User: The target is a putative nickel-responsive regulator from Halobacteria, possibly just one domain of it, and the binder is a nanobody.

Target sequence: MSEDLDRMSVTLPPDLLGDLDGVVDAGDYDSRSEATRDALRAFVTEFNRQTDLAGALSGTVVVLYDHDDADVAAEMTSLQHEFADTIIAVHHVHLRSHLCLESIAVDGDGEDIEALLARLRPLKGVQQVKLTVVEVDSETDHHS

Starting nanobody: EVQLVESGGGLVQAGGSLRLSCVASGIIISNHVMAWYRQPPGNERDWVATIYREKLHYADSVKGRFTVSRDNAKNTLYLQMNSLEPEDTATYYCWDDSNEIWGQGTLVTVSS

Backbone model:
Amino acid sequence: MSEDLDRMSVTLPPDLLGDLDGVVDAGDYDSRSEATRDALRAFVTEFNRQTDLAGALSGTVVVLYDHDDADVAAEMTSLQHEFADTIIAVHHVHLRSHLCLESIAVDGDGEDIEALLARLRPLKGVQQVKLTVVEVDSETDHHS
Amino acid sequence: EVQLVESGGGLVQAGGSLRLSCVASGIIISNHVMAWYRQPPGNERDWVATIYREKLHYADSVKGRFTVSRDNAKNTLYLQMNSLEPEDTATYYCWDDSNEIWGQGTLVTVSS
């Protein structure tokens, strides 16, 4: 029932609380509580998606990095060799200034994909590593 | 405070063995993606091994000689290094990918 709400209390850094109030105002939320519930739902949904990475999946890894750090270019070559069974394709884009974007299409065991992510995040010059998982429509094949 | 503290480094003769430990405090690492890296003198940091759940990955240069493992009861990551070669001389670092933090490193020197 909608009447069965529980309570929790948290303390936040002042900057984060201020950012949340900005989201409440800009995002057309009725309250901090409403915005917080939405944020928690999104967080829990994302956590559960990552937990499901234990099986086979397909997706894209996006890496934003500073190309002036030569380590990233050399490491990408090594990673394509080491994860040859998981990496389908790599698309390299030169962005403005010294920033580069690698788009890495992956298909394989989620644990191997997590190992790949763990090789990317600590590289000097890497600014962001994102994984987007796509649902592969194996259950809607009309011939199955 | 969240920390990773490596230990077990030292001087060893070629062909010898060492076991490195990485003790985590302030966090529980049982479900984390954890890794070992090493930095040879005057060189960049190189990946050595990764562990996540049942999956282990190793650099080609250490396959068959090094074994990464985890003891969840002790909240500790291990690196067993066998058949050590002078090329294995480096400072070894523990990496917690889930929190994106490094340990302080432990020096391993392999003499010929």

How does this design sit on the target?

Expert: It lies mainly along the target's helical stretch from Glu111 to Arg121. The binder's CDR2 faces the acidic end, where Arg53 and Lys55 form salt bridges. At the other end, CDR3 meets the target's Arg121, while the binder's Tyr37, Trp95 and Trp102 gather around the target's Pro122. Numbering runs sequentially along each chain, with no antibody scheme.

Every structure and effect described here is computed rather than measured. Each mutant is built on, and compared with, the incumbent, the best design so far.

User: What is the predicted binding consequence of Glu100Gln?

Expert: None. In CDR3, Glu100 rests against the target's Arg121, whereas glutamine only grazes it. The glutamate makes no salt bridge in this design, which may explain why its charge is dispensable. The starting design remains the incumbent.

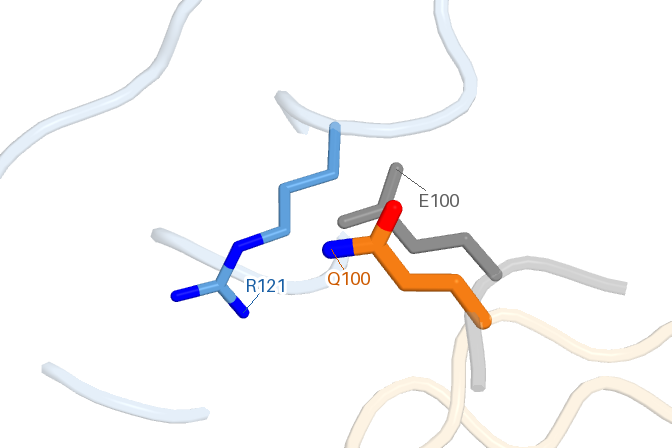
Glu100Gln beside the target's Arg121, with the old side chain gray, the new one orange and target residues blue. In every panel, a dashed line is a polar contact in that particular model; only those that persist from model to model count as bonds in the text.

User: True or false: Asp97Ala is predicted to bind less tightly than the incumbent.

Expert: True, far less tightly. Asp97, also in CDR3, lies against the target's Ala118 and forms a salt bridge with Arg121. With alanine, no reliable binding pose emerges, suggesting that this charge pair helps anchor the loop.

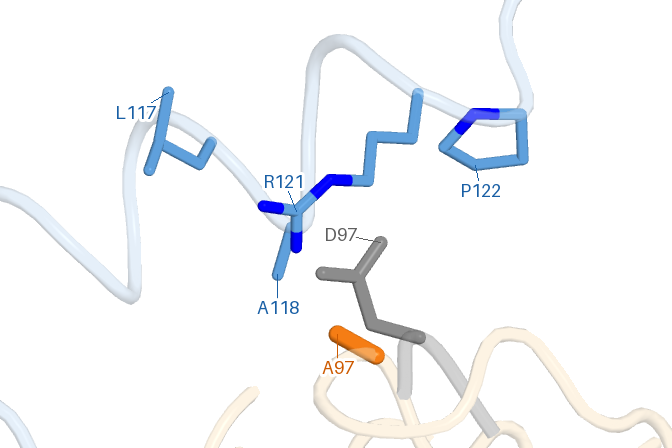
Asp97Ala with the target's Leu117, Ala118, Arg121 and Pro122.

User: Rate Tyr52Phe with Asp97Arg as positive, negative or null for predicted affinity.

Expert: Strongly negative, most likely, and the placement becomes uncertain. Tyr52 in CDR2 contacts the target's Glu111 and Glu114, and phenylalanine removes its hydroxyl. Arginine at 97 would bring a positive charge up to the target's Arg121. Repulsion is plausible, but the two replacements cannot be judged separately.

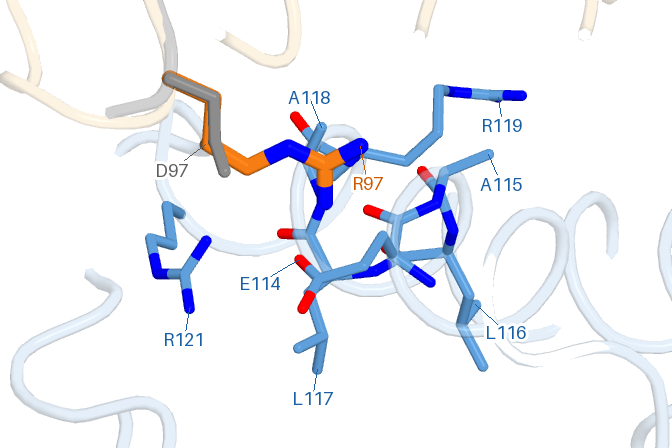
Asp97Arg, overlaid on the earlier design's pose, near the target's Ala118 and Arg121.

User: Is Arg53Ser with Asp97Asn likely to strengthen binding?

Expert: No, it probably weakens it greatly. The pair removes the charges behind two salt bridges, from the binder's Arg53 to the target's Glu111 and from Asp97 to Arg121. The mutant has no dependable pose, and either loss could be responsible.

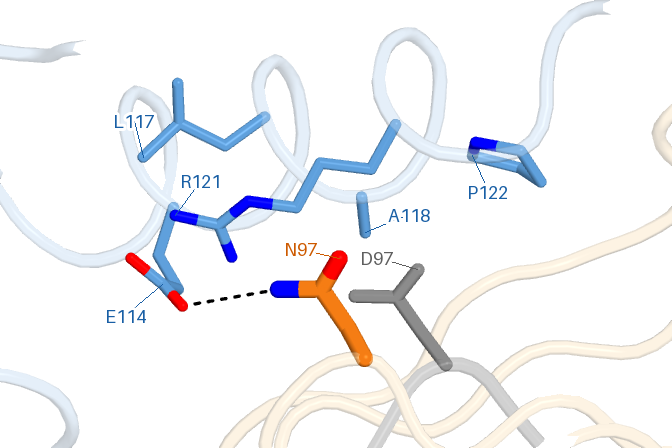
Asp97Asn among the target's Leu117, Ala118, Arg121 and Pro122.

User: In what direction, if any, would Tyr52Arg with Trp95Val move predicted binding?

Expert: Sharply downward. Arginine might seem suited to the target glutamates beside Tyr52, but the mutant also swaps CDR3's Trp95, which lies on the target's Pro122, for a much smaller residue. No clear pose remains to show which matters more.

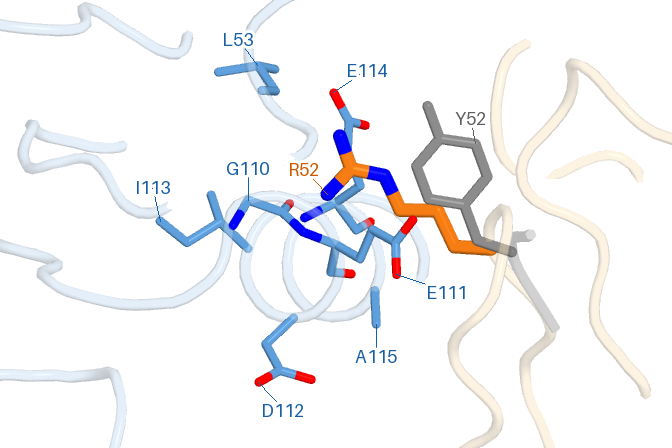
Tyr52Arg, overlaid on the earlier design's pose, near the target's Glu111, Glu114 and Ala115.

User: What is the forecast for binding with Tyr52Trp alone?

Expert: Decline. Tyrosine fits against the target's Glu111 and Glu114, but with tryptophan the nanobody cannot be placed with confidence. The larger ring may be too bulky for this spot on the helix.

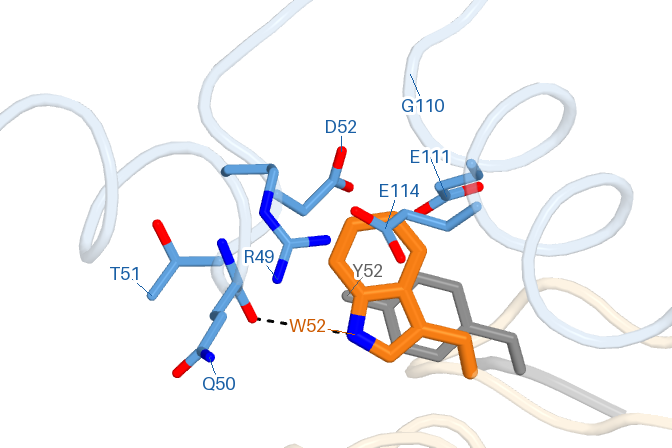
Tyr52Trp with nearby target residues, including Gly110, Glu111 and Glu114.

User: True or false: Trp95Leu is expected to bind less tightly than the incumbent.

Expert: True, by a wide margin. Tryptophan offers the target's Pro122 a broad aromatic face, a common partner for a proline ring. Leucine leaves the pose unresolved, so hydrophobicity alone seems insufficient here.

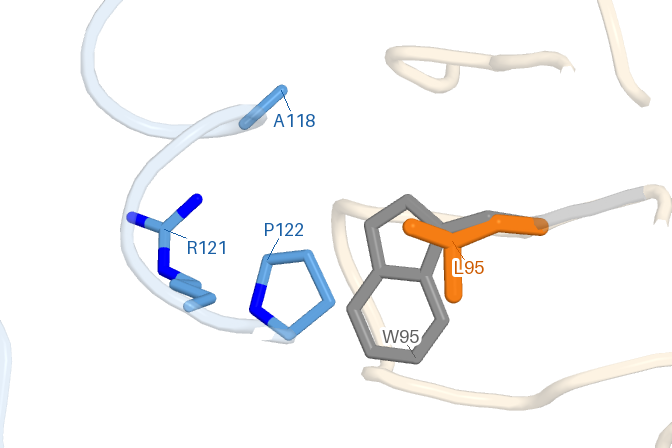
Trp95Leu, overlaid on the earlier design's pose, beside the target's Ala118, Arg121 and Pro122.

User: Is Thr50Gln with Lys55Arg positive, negative or null for modelled affinity?

Expert: Very negative, most likely. In CDR2, Thr50 only brushes the target's Ala115 and Arg119, while Lys55 forms salt bridges with Asp109 and Asp112. The mutant keeps the positive charge yet finds no convincing pose. Both new side chains are larger, so crowding by either is possible.

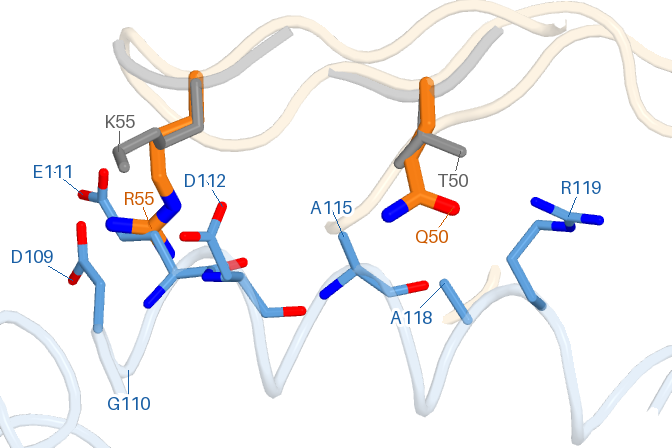
Lys55Arg and Thr50Gln, overlaid on the earlier design's pose, near the target's Asp109, Asp112, Ala115 and Arg119.

User: Would Tyr52Ile be expected to strengthen binding?

Expert: Yes, greatly, and it becomes the incumbent. Isoleucine keeps tyrosine's contacts with the target's Glu111 and Glu114 and adds Ala115. A compact, branched side chain probably nestles against the helix better than a ring does. The gain comes despite two lost contacts, from the binder's Val33 to the target's Ala118 and from its His57 to the target's Phe83.

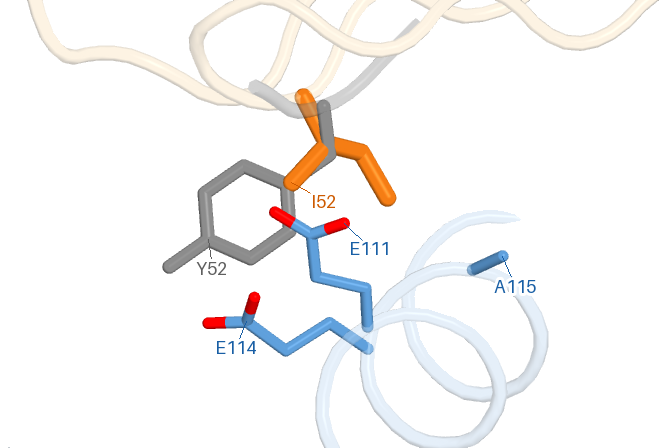
Tyr52Ile against the target's Glu111, Glu114 and Ala115.

User: Which way, if any, would Asp97Asn by itself move predicted binding?

Expert: Steeply downward. Asparagine is nearly the same shape as aspartate but cannot form the salt bridge with the target's Arg121, and no trustworthy pose results. That points to the charge as the important feature.

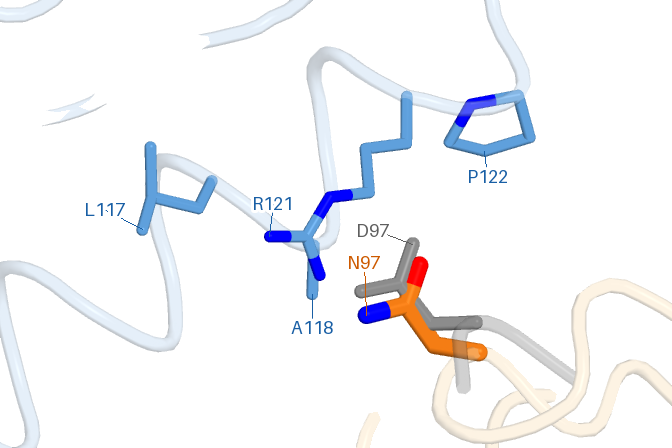
Asp97Asn near the target's Leu117, Ala118, Arg121 and Pro122.

User: Give a verdict on the predicted effect of His57Tyr on binding.

Expert: Improvement. In the incumbent, this CDR2 histidine hardly reaches the target's Asp112 and Ala115. Tyrosine rests against both, and it hydrogen-bonds to the Asp112 side chain and the backbone of Glu111 and Asp112. Its longer reach and hydroxyl probably explain the gain. The new incumbent carries Ile52 and Tyr57.

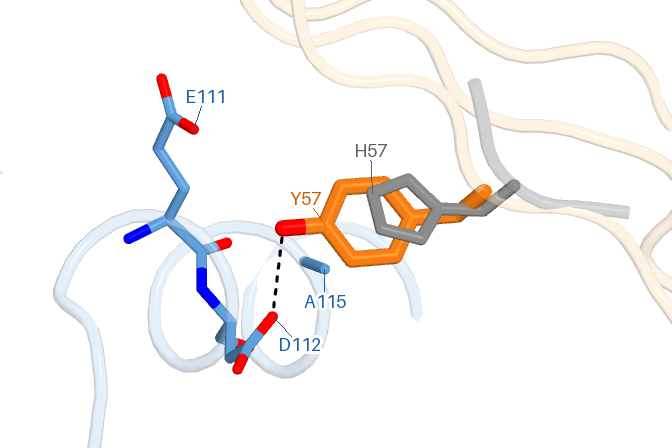
His57Tyr with the target's Glu111, Asp112 and Ala115.

User: True or false: Lys55Pro is predicted to bind less tightly than that incumbent.

Expert: True, much less tightly. Lys55 lies along the target's Glu111 and pairs with Asp109 and Asp112, whereas the proline mutant has no settled pose. Proline removes the charge and constrains the backbone, and either could disrupt CDR2's fit.

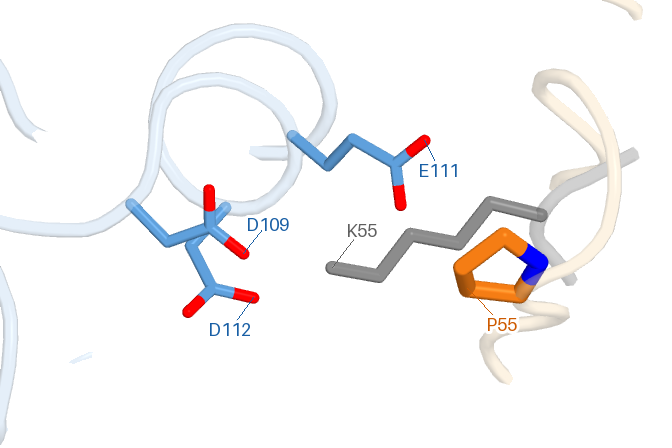
Lys55Pro near the target's Asp109, Glu111 and Asp112.

User: How does Asn31Arg with Glu54Ser rate for predicted affinity: positive, negative or null?

Expert: Null, most likely. Neither position 31 in CDR1 nor position 54 in CDR2 makes a lasting target contact, before or after. Making the binder more positive away from the interface seems to offer little, and the incumbent stays.

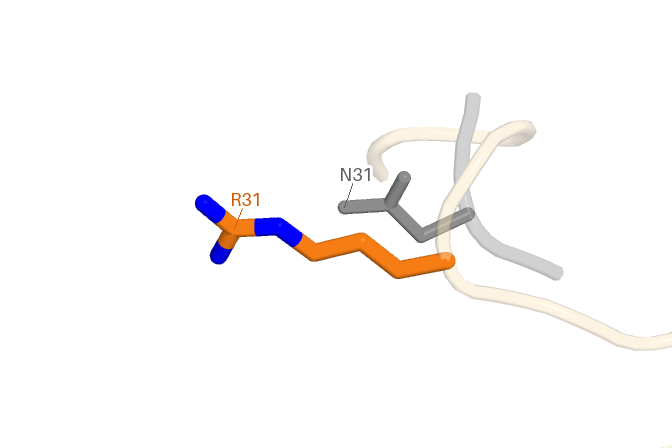
Asn31Arg, with no target residue close enough to be drawn.

User: Is Ile52Val with Ser98Gly likely to strengthen binding?

Expert: Yes, likely, and both replacements carry forward. Valine touches the same target residues as isoleucine: Glu111, Glu114 and Ala115. Position 98 in CDR3 has no consistent contact either way. Elsewhere, the binder's Val33 gains contact with the target's Glu114, and its Arg53 hydrogen-bonds to the backbone of the target's Leu53. A smaller side chain or a more flexible loop might permit this adjustment, but neither replacement can take the credit alone.

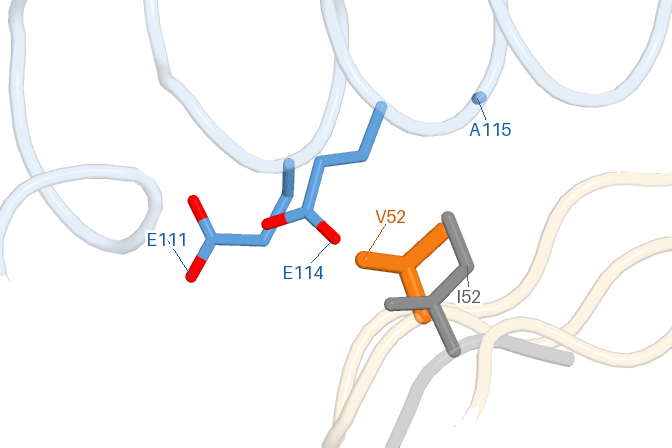
Ile52Val beside the target's Glu111, Glu114 and Ala115.

User: In what direction, if any, is Asp97Trp expected to move binding?

Expert: Downward. Tryptophan keeps contact with the target's Ala118 and Arg121 and adds Leu117, but the salt bridge is gone. The extra packing apparently cannot make up for the charge pair.

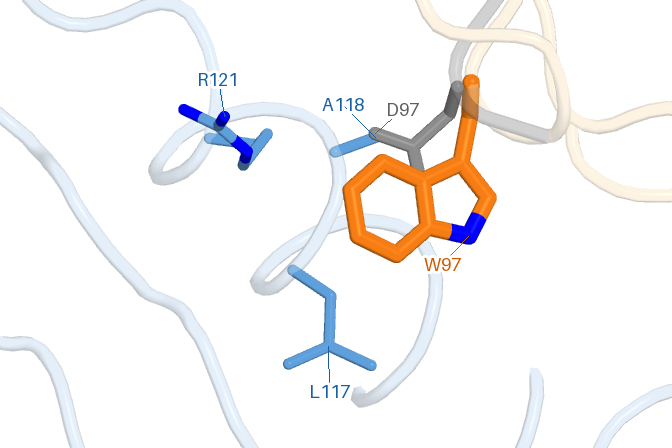
Asp97Trp against the target's Leu117, Ala118 and Arg121.

User: What is predicted for binding when Trp95Leu is made in the current incumbent?

Expert: Decline. Trp95 here covers the target's Arg121 and Pro122, while leucine just skims Pro122. The binder's Glu100 also loses a salt bridge it makes with Arg121 in the incumbent. The drop is milder than in the starting design, perhaps because the revised CDR2 helps hold the nanobody in place.

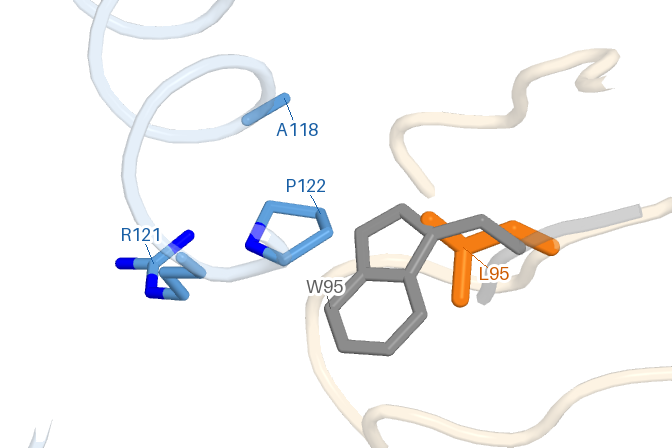
Trp95Leu with the target's Ala118, Arg121 and Pro122.

User: Which design comes out best overall?

Expert: The one carrying Tyr52Val, His57Tyr and Ser98Gly. It is predicted to bind far better than the start, with a confidently modelled interface.

Final nanobody: EVQLVESGGGLVQAGGSLRLSCVASGIIISNHVMAWYRQPPGNERDWVATIVREKLYYADSVKGRFTVSRDNAKNTLYLQMNSLEPEDTATYYCWDDGNEIWGQGTLVTVSS

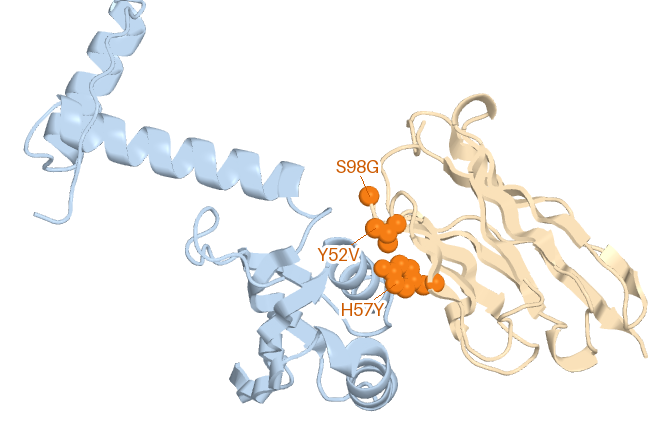
The whole final complex, with the target pale blue, the binder pale orange and side chains that differ from the start as orange spheres.

User: What does this target want from a binder?

Expert: At the acidic end of the target's helix, the predictions favor a compact, branched hydrophobic residue at binder position 52, against Glu111, Glu114 and Ala115, and a hydrogen-bonding tyrosine at 57, against Asp112. The binder's Arg53 and Lys55 supply complementary charges and are worth keeping, though no replacement isolates the role of either charge.

At the other end, they favor aspartate at binder position 97 to pair with the target's Arg121, and tryptophan at 95 to cover Pro122 alongside the binder's Tyr37 and Trp102.

They argue against removing the negative charge at 97, shrinking the ring at 95 to leucine, or placing tryptophan at 52 or proline at 55. Adding positive charge away from the interface brings no predicted benefit.